The target is a translation elongation factor EFTu-like domain-containing protein from the unclassified Parcubacteria group.

Target sequence: MNHQAEFEIQDVFYIEGRGVVVAGKLLSGELKPGMGTEINGKTSGVKSIEVFNRKADALRAGESAGILLSDVKKEDVSRGTILSF

Starting nanobody, numbered sequentially along the chain: QVQLVESGGGLVQAGGSLRLSCTASGRTVSSLAVAWFRQAPGKERDRVSAIEAYGDRTWYHDSVKGRFTISRDNAKNTVYLQMNSLKPEDTAVYYCAAGRYAVSGDEAFYRYWGQGTQVTVSS

Predicted starting complex, target first:
Amino acid sequence: MNHQAEFEIQDVFYIEGRGVVVAGKLLSGELKPGMGTEINGKTSGVKSIEVFNRKADALRAGESAGILLSDVKKEDVSRGTILSF
Amino acid sequence: QVQLVESGGGLVQAGGSLRLSCTASGRTVSSLAVAWFRQAPGKERDRVSAIEAYGDRTWYHDSVKGRFTISRDNAKNTVYLQMNSLKPEDTAVYYCAAGRYAVSGDEAFYRYWGQGTQVTVSS
Repeated sequence: MNHQAEFEIQDVFYIEGRGVVVAGKLLSGELKPGMGTEINGKTSGVKSIEVFNRKADALRAGESAGILLSDVKKEDVSRGTILSF
Repeated sequence: QVQLVESGGGLVQAGGSLRLSCTASGRTVSSLAVAWFRQAPGKERDRVSAIEAYGDRTWYHDSVKGRFTISRDNAKNTVYLQMNSLKPEDTAVYYCAAGRYAVSGDEAFYRYWGQGTQVTVSS
């Protein structure tokens, strides 16, 4: 599979009314809303990227952000996991 | 593992100034996003200002822009909120809150909280 971005999860939050946010650092590539990853055999998509009080159009390697993920439960993600998009 | 202690609250006349302090222990304050929240009687708690972890970007609620300034002193492990041109509407309990990954104003991102300090602005 071709991976365009790798994101290291450093913490996990559930935001009432919005869903699961994984916070961490992009290790490689470029991450944008709409890109998908596989978690426990199911596809989860990037709904939004938040970088210090702003919704970002992209996240670049070396940058940190909160990533709002679709179709995932808080228990399905954990600190230390690298998500491939 | 992180403790936050606020100080500097009190009673002040409208037009006056106060400086709030938030001293962290257990962790270097520069490694934390730090925010000030406030809660007036009968109102929901709202974020008024924040400073980013590992950087100097700041954020202000529109109601305090130009009057309040957040800053960090790494040597004292302390974040300050300088409050100028105070108005009766600024009366509230002010809370210092911190998180390693607090990227927006939702309280869920802030894992560590102080006990609050009262600010009362009289006319």

All structures and binding outcomes here are computed predictions, not measurements.

Relative to the starting design, p.Ile51Asn with p.Ser104Thr is predicted to greatly weaken the association with the target. The binder's Ile51, in CDR2, only grazes target Phe52, and its Ser104, in CDR3, brushes target Glu50 and Asn53. The variant cannot be placed reliably on the target, and those faint contacts do not explain so large a loss. The starting design remains the incumbent, the best so far.

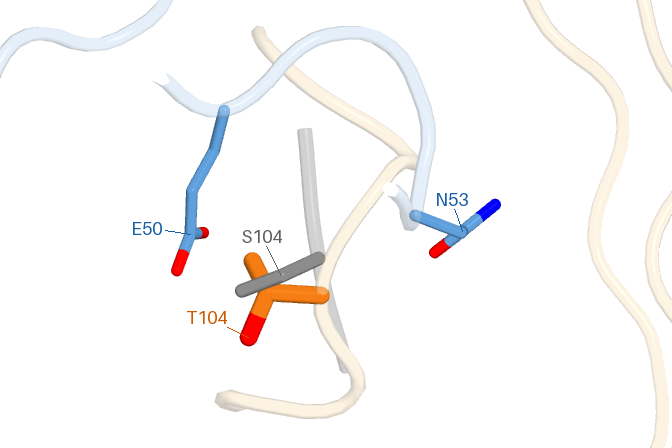
p.Ser104Thr laid onto the earlier pose, with the old side chain gray, the new one orange and target Glu50 and Asn53 blue. The close-ups each come from a single predicted structure, whose polar contacts are dashed; the text follows the consensus of the predictions, so the two can differ.

For p.Ile51Lys, p.Ser104Val and p.Asp106Gly together, the predicted effect on binding is strongly unfavorable. Besides changing the same lightly engaged positions, this variant removes the CDR3 aspartate side chain that rests against target Ile15. Glycine could also loosen the loop, but without a dependable model of the complex that is conjecture.

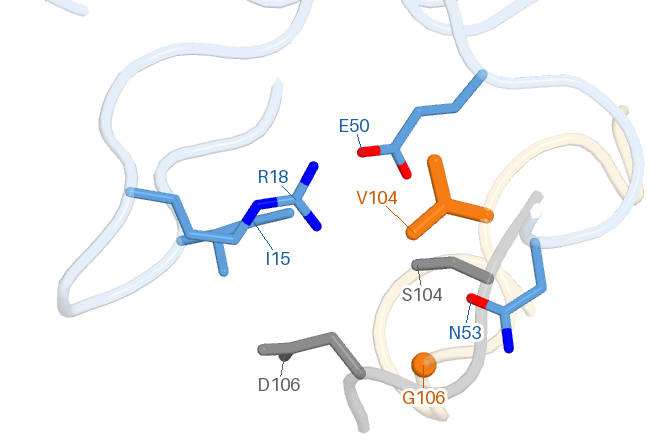
p.Ser104Val and p.Asp106Gly with target Ile15, Arg18, Glu50 and Asn53.

The binder with p.Val103Leu, p.Asp106Tyr and p.Phe109Tyr is a much stronger predicted hit than the incumbent, and all three CDR3 substitutions carry forward. Leu103 keeps valine's backbone hydrogen bond to target Asn53, while its packing shifts from target Glu50 to Ala65 and Gly66. Tyr106 still touches target Ile15 and adds packing and a hydrogen bond with Arg18. Tyr109 covers the same hydrophobic target patch as phenylalanine, made of Phe13, Ile15 and Val21, and its hydroxyl bonds to Glu50. This variant alone cannot divide the credit.

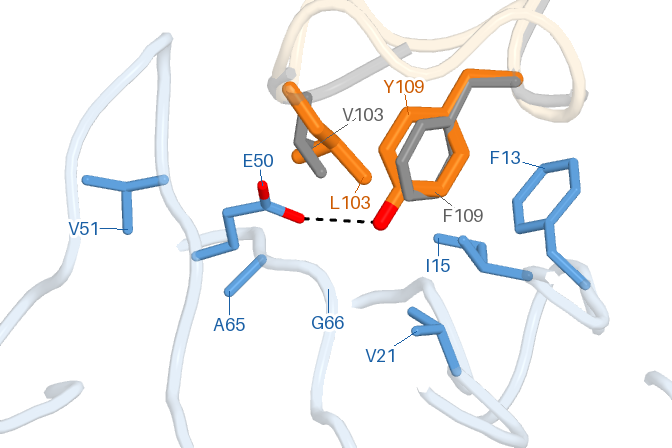
p.Val103Leu and p.Phe109Tyr with target Phe13, Ile15, Val21, Glu50, Ala65 and Gly66.

Relative to the new incumbent, p.Ala50Arg, p.Tyr101Leu and p.Ala102Gln are predicted to weaken the association sharply. In CDR2, Arg50 leans on target Phe52 more than alanine does, but CDR3 gives up ground. Leu101 keeps target Ala23 while losing tyrosine's contact with Phe13 and its hydrogen bond to Gln10, and Gln102 hardly reaches Phe52, where alanine sits snugly. Binder Arg47 and Leu103 also lose their hydrogen bonds to target Asn53, suggesting that the disturbance spreads.

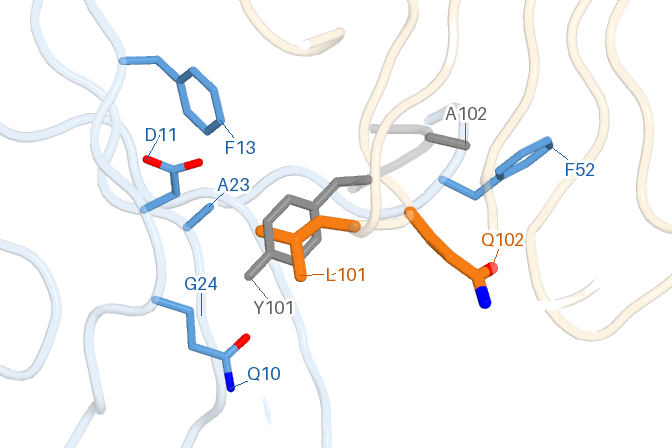
p.Tyr101Leu and p.Ala102Gln with target Gln10, Phe13, Ala23 and Phe52.

The reversion p.Leu103Val has a roughly neutral predicted effect on binding. Valine retains the backbone bond to target Asn53 but falls short of Ala65 and Gly66. Elsewhere, binder Ala102 leaves target Phe52, Tyr109 loses its bond to target Glu50, and Tyr101 trades its hydrogen bond to target Gln10 for packing against Gln10 and Asp11. Leucine stays, though the earlier gain probably owes more to the new tyrosines.

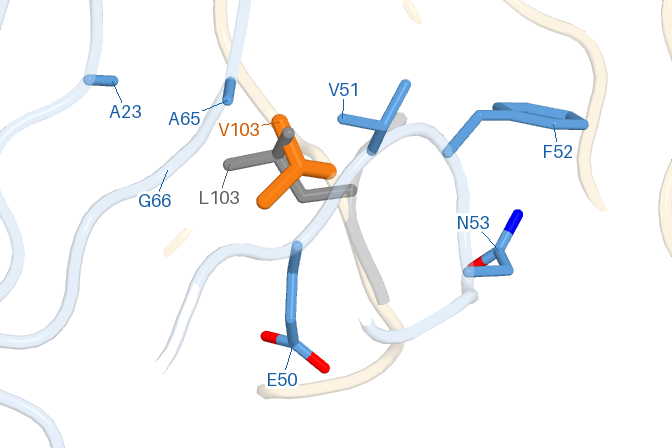
p.Leu103Val with target Glu50, Asn53, Ala65 and Gly66.

The binder with p.Tyr106Arg is a weaker predicted hit than the incumbent. Arginine still lies against target Ile15 and Arg18, but tyrosine's hydrogen bond to Arg18 gives way to neighboring positive charges. Since the packing partners are unchanged, repulsion and the missing bond are the likely costs.

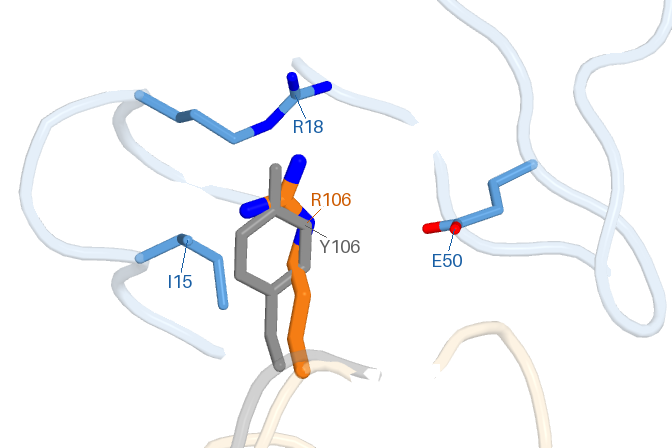
p.Tyr106Arg with target Ile15, Arg18 and Glu50.

Compared with the incumbent, p.Tyr109Phe greatly weakens the predicted association. The ring still covers target Phe13, Ile15 and Val21, but it has no hydroxyl to offer Glu50. That bond may be only part of the story, since it also disappears with p.Leu103Val at no clear cost. Here binder Arg57 additionally ends up near target Arg54, which may add repulsion.

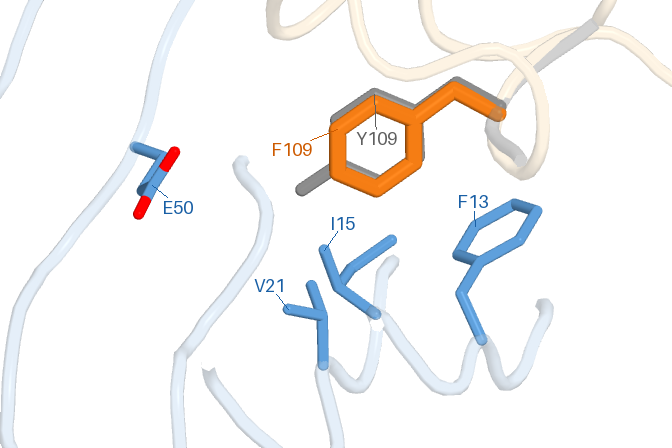
p.Tyr109Phe with target Phe13, Ile15, Val21 and Glu50.

For p.Arg57Leu, p.Tyr101Ala and p.Tyr109Phe, the computed effect on binding is strongly unfavorable. In the incumbent, Arg57 of CDR2 rests on target Phe52, Tyr101 engages target Gln10, Phe13 and Ala23, and Tyr109 bonds to target Glu50. No trustworthy bound arrangement emerges for the variant. Because p.Tyr109Phe is costly by itself, we learn little about its companions.

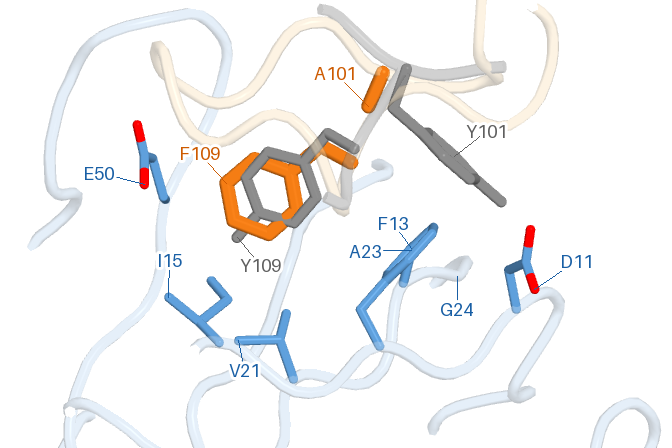
p.Tyr109Phe and p.Tyr101Ala with target Phe13, Ile15, Val21, Ala23 and Glu50.

The binder with p.Ile51Gly and p.Tyr101Phe is a stronger predicted hit and becomes the incumbent. Gly51 just brushes target Phe52, where isoleucine has no lasting contact. Phe101 gives up the hydrogen bond to target Gln10 and packs against that residue instead, keeping Ala23 and exchanging Phe13 for Gly24. Binder Tyr109 also gains packing on target Glu50. The hydroxyl at binder position 101 thus seems dispensable, although either substitution could be behind the gain.

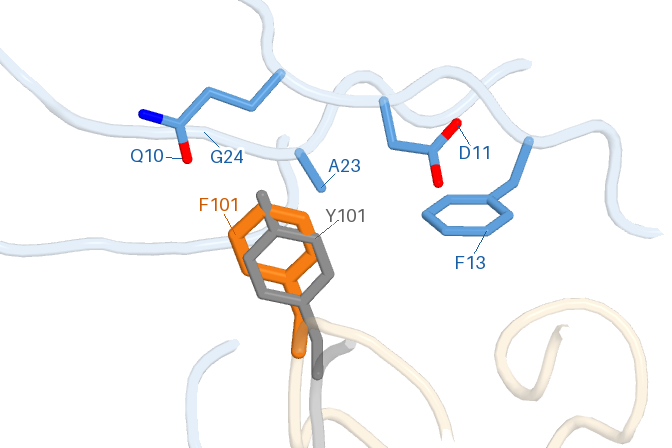
p.Tyr101Phe with target Gln10, Phe13, Ala23 and Gly24.

Relative to this incumbent, p.Val34Ile leaves the predicted association essentially unaltered. Neither side chain at this CDR1 position makes a persistent contact with the target, so the extra carbon presumably has little to contribute. Valine stays.

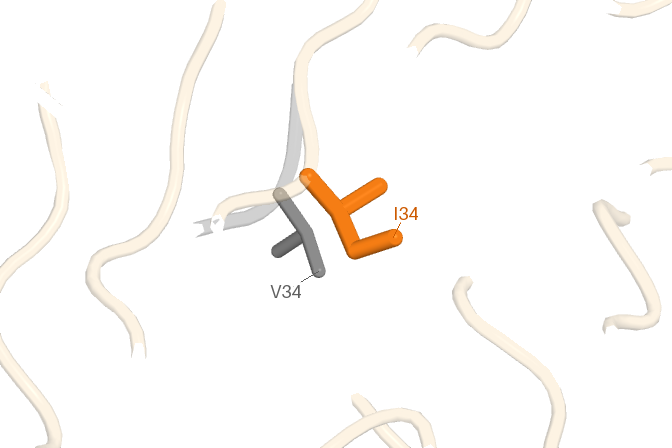
p.Val34Ile, with no target residue close enough to draw.

The predicted effect of p.Tyr109Val with p.Arg111Tyr is strongly unfavorable for binding. The small Val109 touches only target Phe13, abandoning Ile15, Val21 and Glu50. Further along CDR3, Tyr111 keeps contact with target Phe13 and replaces arginine's salt bridge to Asp11 with a hydrogen bond. It also removes a positive charge near target Arg79, but any relief appears too small to offset the losses.

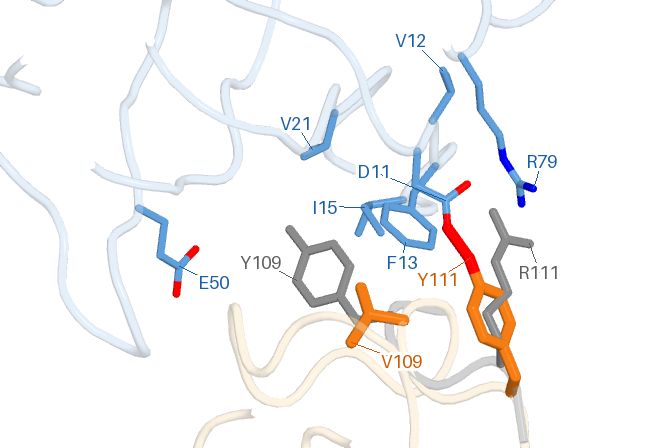
p.Tyr109Val and p.Arg111Tyr with target Asp11, Phe13, Ile15, Val21, Glu50 and Arg79.

The binder with p.Gly51Ala, p.Ala102Trp and p.Leu103Val is a much weaker predicted hit than the incumbent. Ala51 lacks glycine's faint touch on target Phe52. Trp102 leaves Phe52 for target Ala23, Ala65 and Gly66, while Val103 trades target Glu50, Val51 and Gly66 for Phe52, retaining the backbone bond to Asn53. Binder Tyr109 also loses its hydrogen bond to target Glu50. The bulky indole may force the loop to resettle, but its role is not isolated.

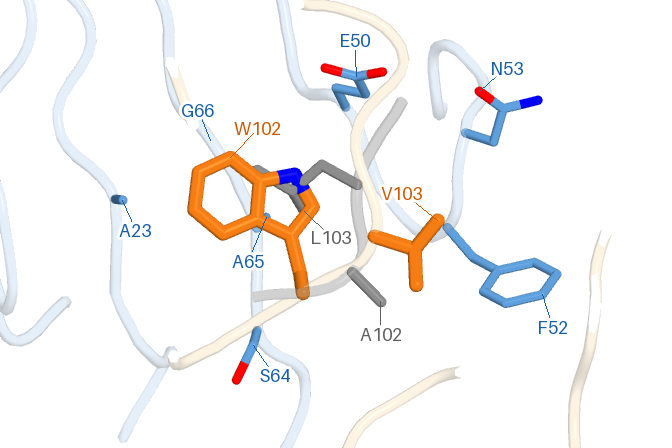
p.Ala102Trp and p.Leu103Val with target Ala23, Phe52, Ala65 and Gly66, the old binder laid onto the new pose.

Against the incumbent, p.Phe101Met and p.Tyr109Arg are expected to weaken the association severely. Flexible chains replace both the ring on target Gln10, Ala23 and Gly24 and the ring on target Phe13, Ile15, Val21 and Glu50. Arginine might pair with that glutamate, but its charge would suit the rest of the patch poorly. The variant's placement is too uncertain to check this.

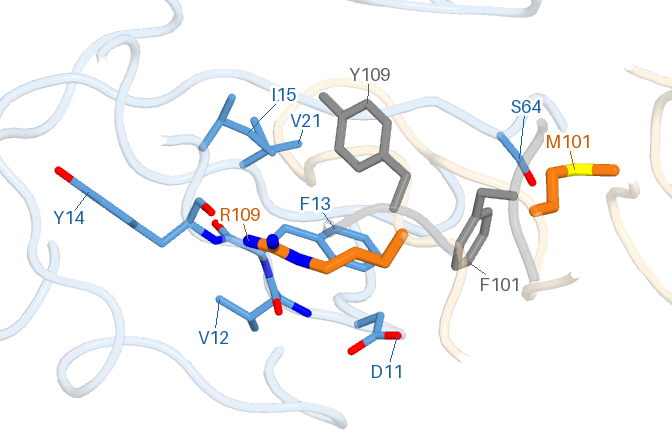
p.Phe101Met and p.Tyr109Arg laid onto the earlier pose, with target Asp11, Phe13, Ile15 and Val21.

For p.Gly51Trp with p.Ser104His, the modelled effect on binding is unfavorable. Trp51, like glycine, only skims target Phe52. His104 preserves serine's hydrogen bond to target Glu50 and adds packing on Glu50, Asn53 and Arg54. Binder Ala50 and Phe101 gain contacts too, but Arg100, Ala102 and Leu103 lose target Gln10, Phe52 and Gly66, respectively. This mixed exchange does not clearly explain the decline.

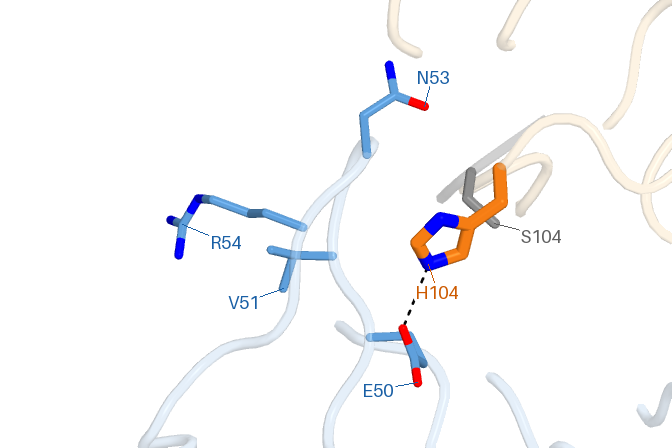
p.Ser104His with target Glu50, Val51, Asn53 and Arg54.

The binder with p.Phe101Asn and p.Tyr106Lys is a much weaker predicted hit than the incumbent, and no convincing complex results. Asparagine offers less surface than phenylalanine to target Gln10, Ala23 and Gly24. Lysine puts a positive charge where tyrosine meets target Ile15 and Arg18, possibly repeating the problem of p.Tyr106Arg.

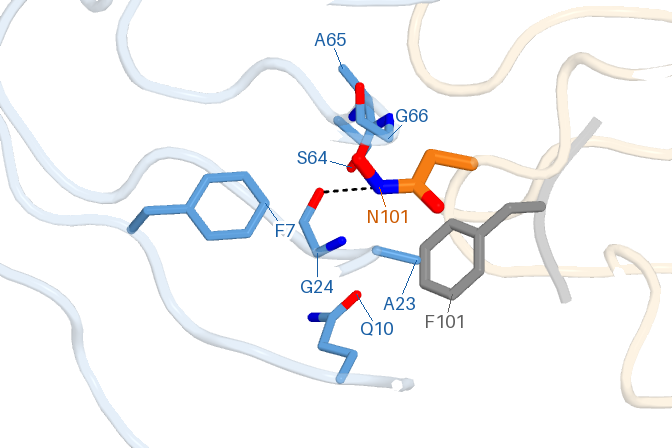
p.Phe101Asn with target Gln10, Ala23 and Gly24.

Relative to the incumbent, p.Phe101His is predicted to strengthen the association, and it carries forward. Histidine keeps a flat ring against target Gln10 and Ala23, gives up Gly24, and picks up Asp11 and Phe13. It also hydrogen-bonds to Asp11, which phenylalanine's side chain cannot do. A polar ring appears to suit this partly acidic site, even though binder Arg100 loses contact with target Gln10.

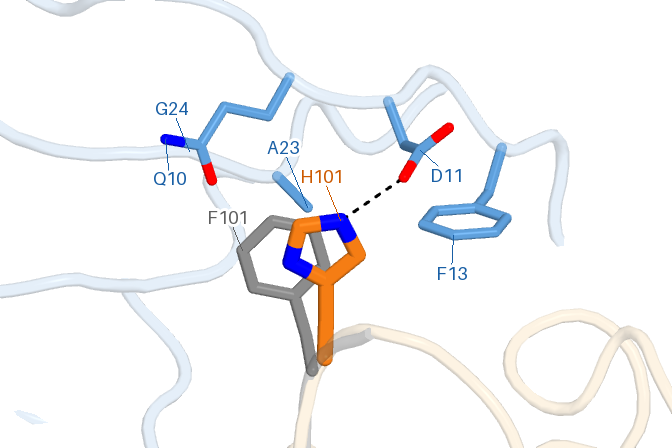
p.Phe101His with target Gln10, Asp11, Phe13, Ala23 and Gly24.

On this background, the predicted effect of p.Leu103Val is unfavorable for binding. The backbone bond to target Asn53 survives, but packing on Glu50, Ala65 and Gly66 goes. Binder His101 also loses its bond to target Asp11, Ala102 its contact with target Phe52, and Ser104 its backbone bond to target Glu50. The same substitution is neutral in the earlier design, so leucine's value seems to depend on its neighbors, perhaps because it now helps position His101.

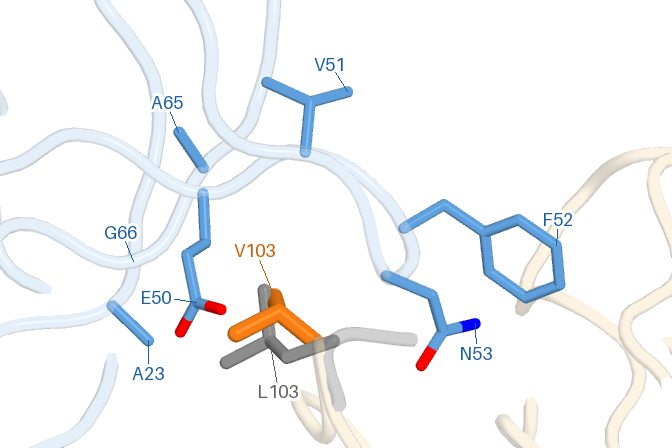
p.Leu103Val with target Glu50, Phe52, Asn53, Ala65 and Gly66.

The best design overall carries p.Ile51Gly, p.Tyr101His, p.Val103Leu, p.Asp106Tyr and p.Phe109Tyr. It is predicted to bind far better than the start, with a confidently modelled interface.

Final sequence: QVQLVESGGGLVQAGGSLRLSCTASGRTVSSLAVAWFRQAPGKERDRVSAGEAYGDRTWYHDSVKGRFTISRDNAKNTVYLQMNSLKPEDTAVYYCAAGRHALSGYEAYYRYWGQGTQVTVSS

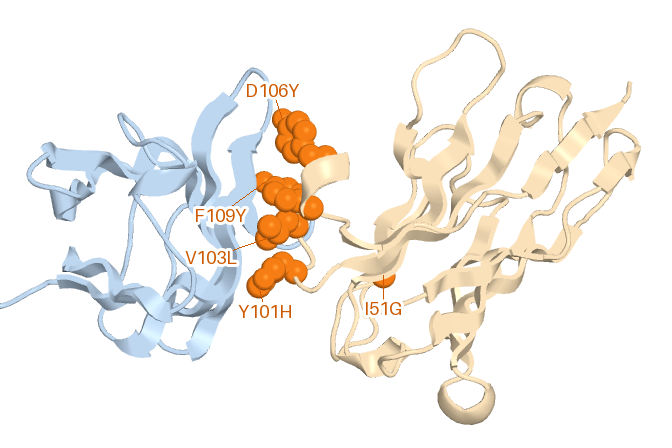
The final complex, with the target pale blue, the binder pale orange and side chains that differ from the start as orange spheres.

The predictions favor a binder whose CDR3 lays rings across the target's strands. At position 101 they prefer histidine, which packs against target Phe13 and Ala23 while bonding to Asp11. At 109 they prefer tyrosine, covering target Phe13, Ile15 and Val21 and reaching Glu50. Tyrosine also suits 106, beside target Ile15 and Arg18. Position 103 supplies a backbone bond to target Asn53, with leucine favored over valine in the final setting, and Ser104 bonds to target Glu50.

Around the target's Phe52 and Asn53 loop, binder Arg47, Glu52, Arg57, Trp59 and Ala102 complete the modelled interface, though none is tested alone. The predictions argue most directly against a positive charge at binder position 106 and against removing the hydroxyl at 109. Nonaromatic residues at 101 or 109 and larger ones at 102 also look worth avoiding, although that evidence comes only from combined substitutions.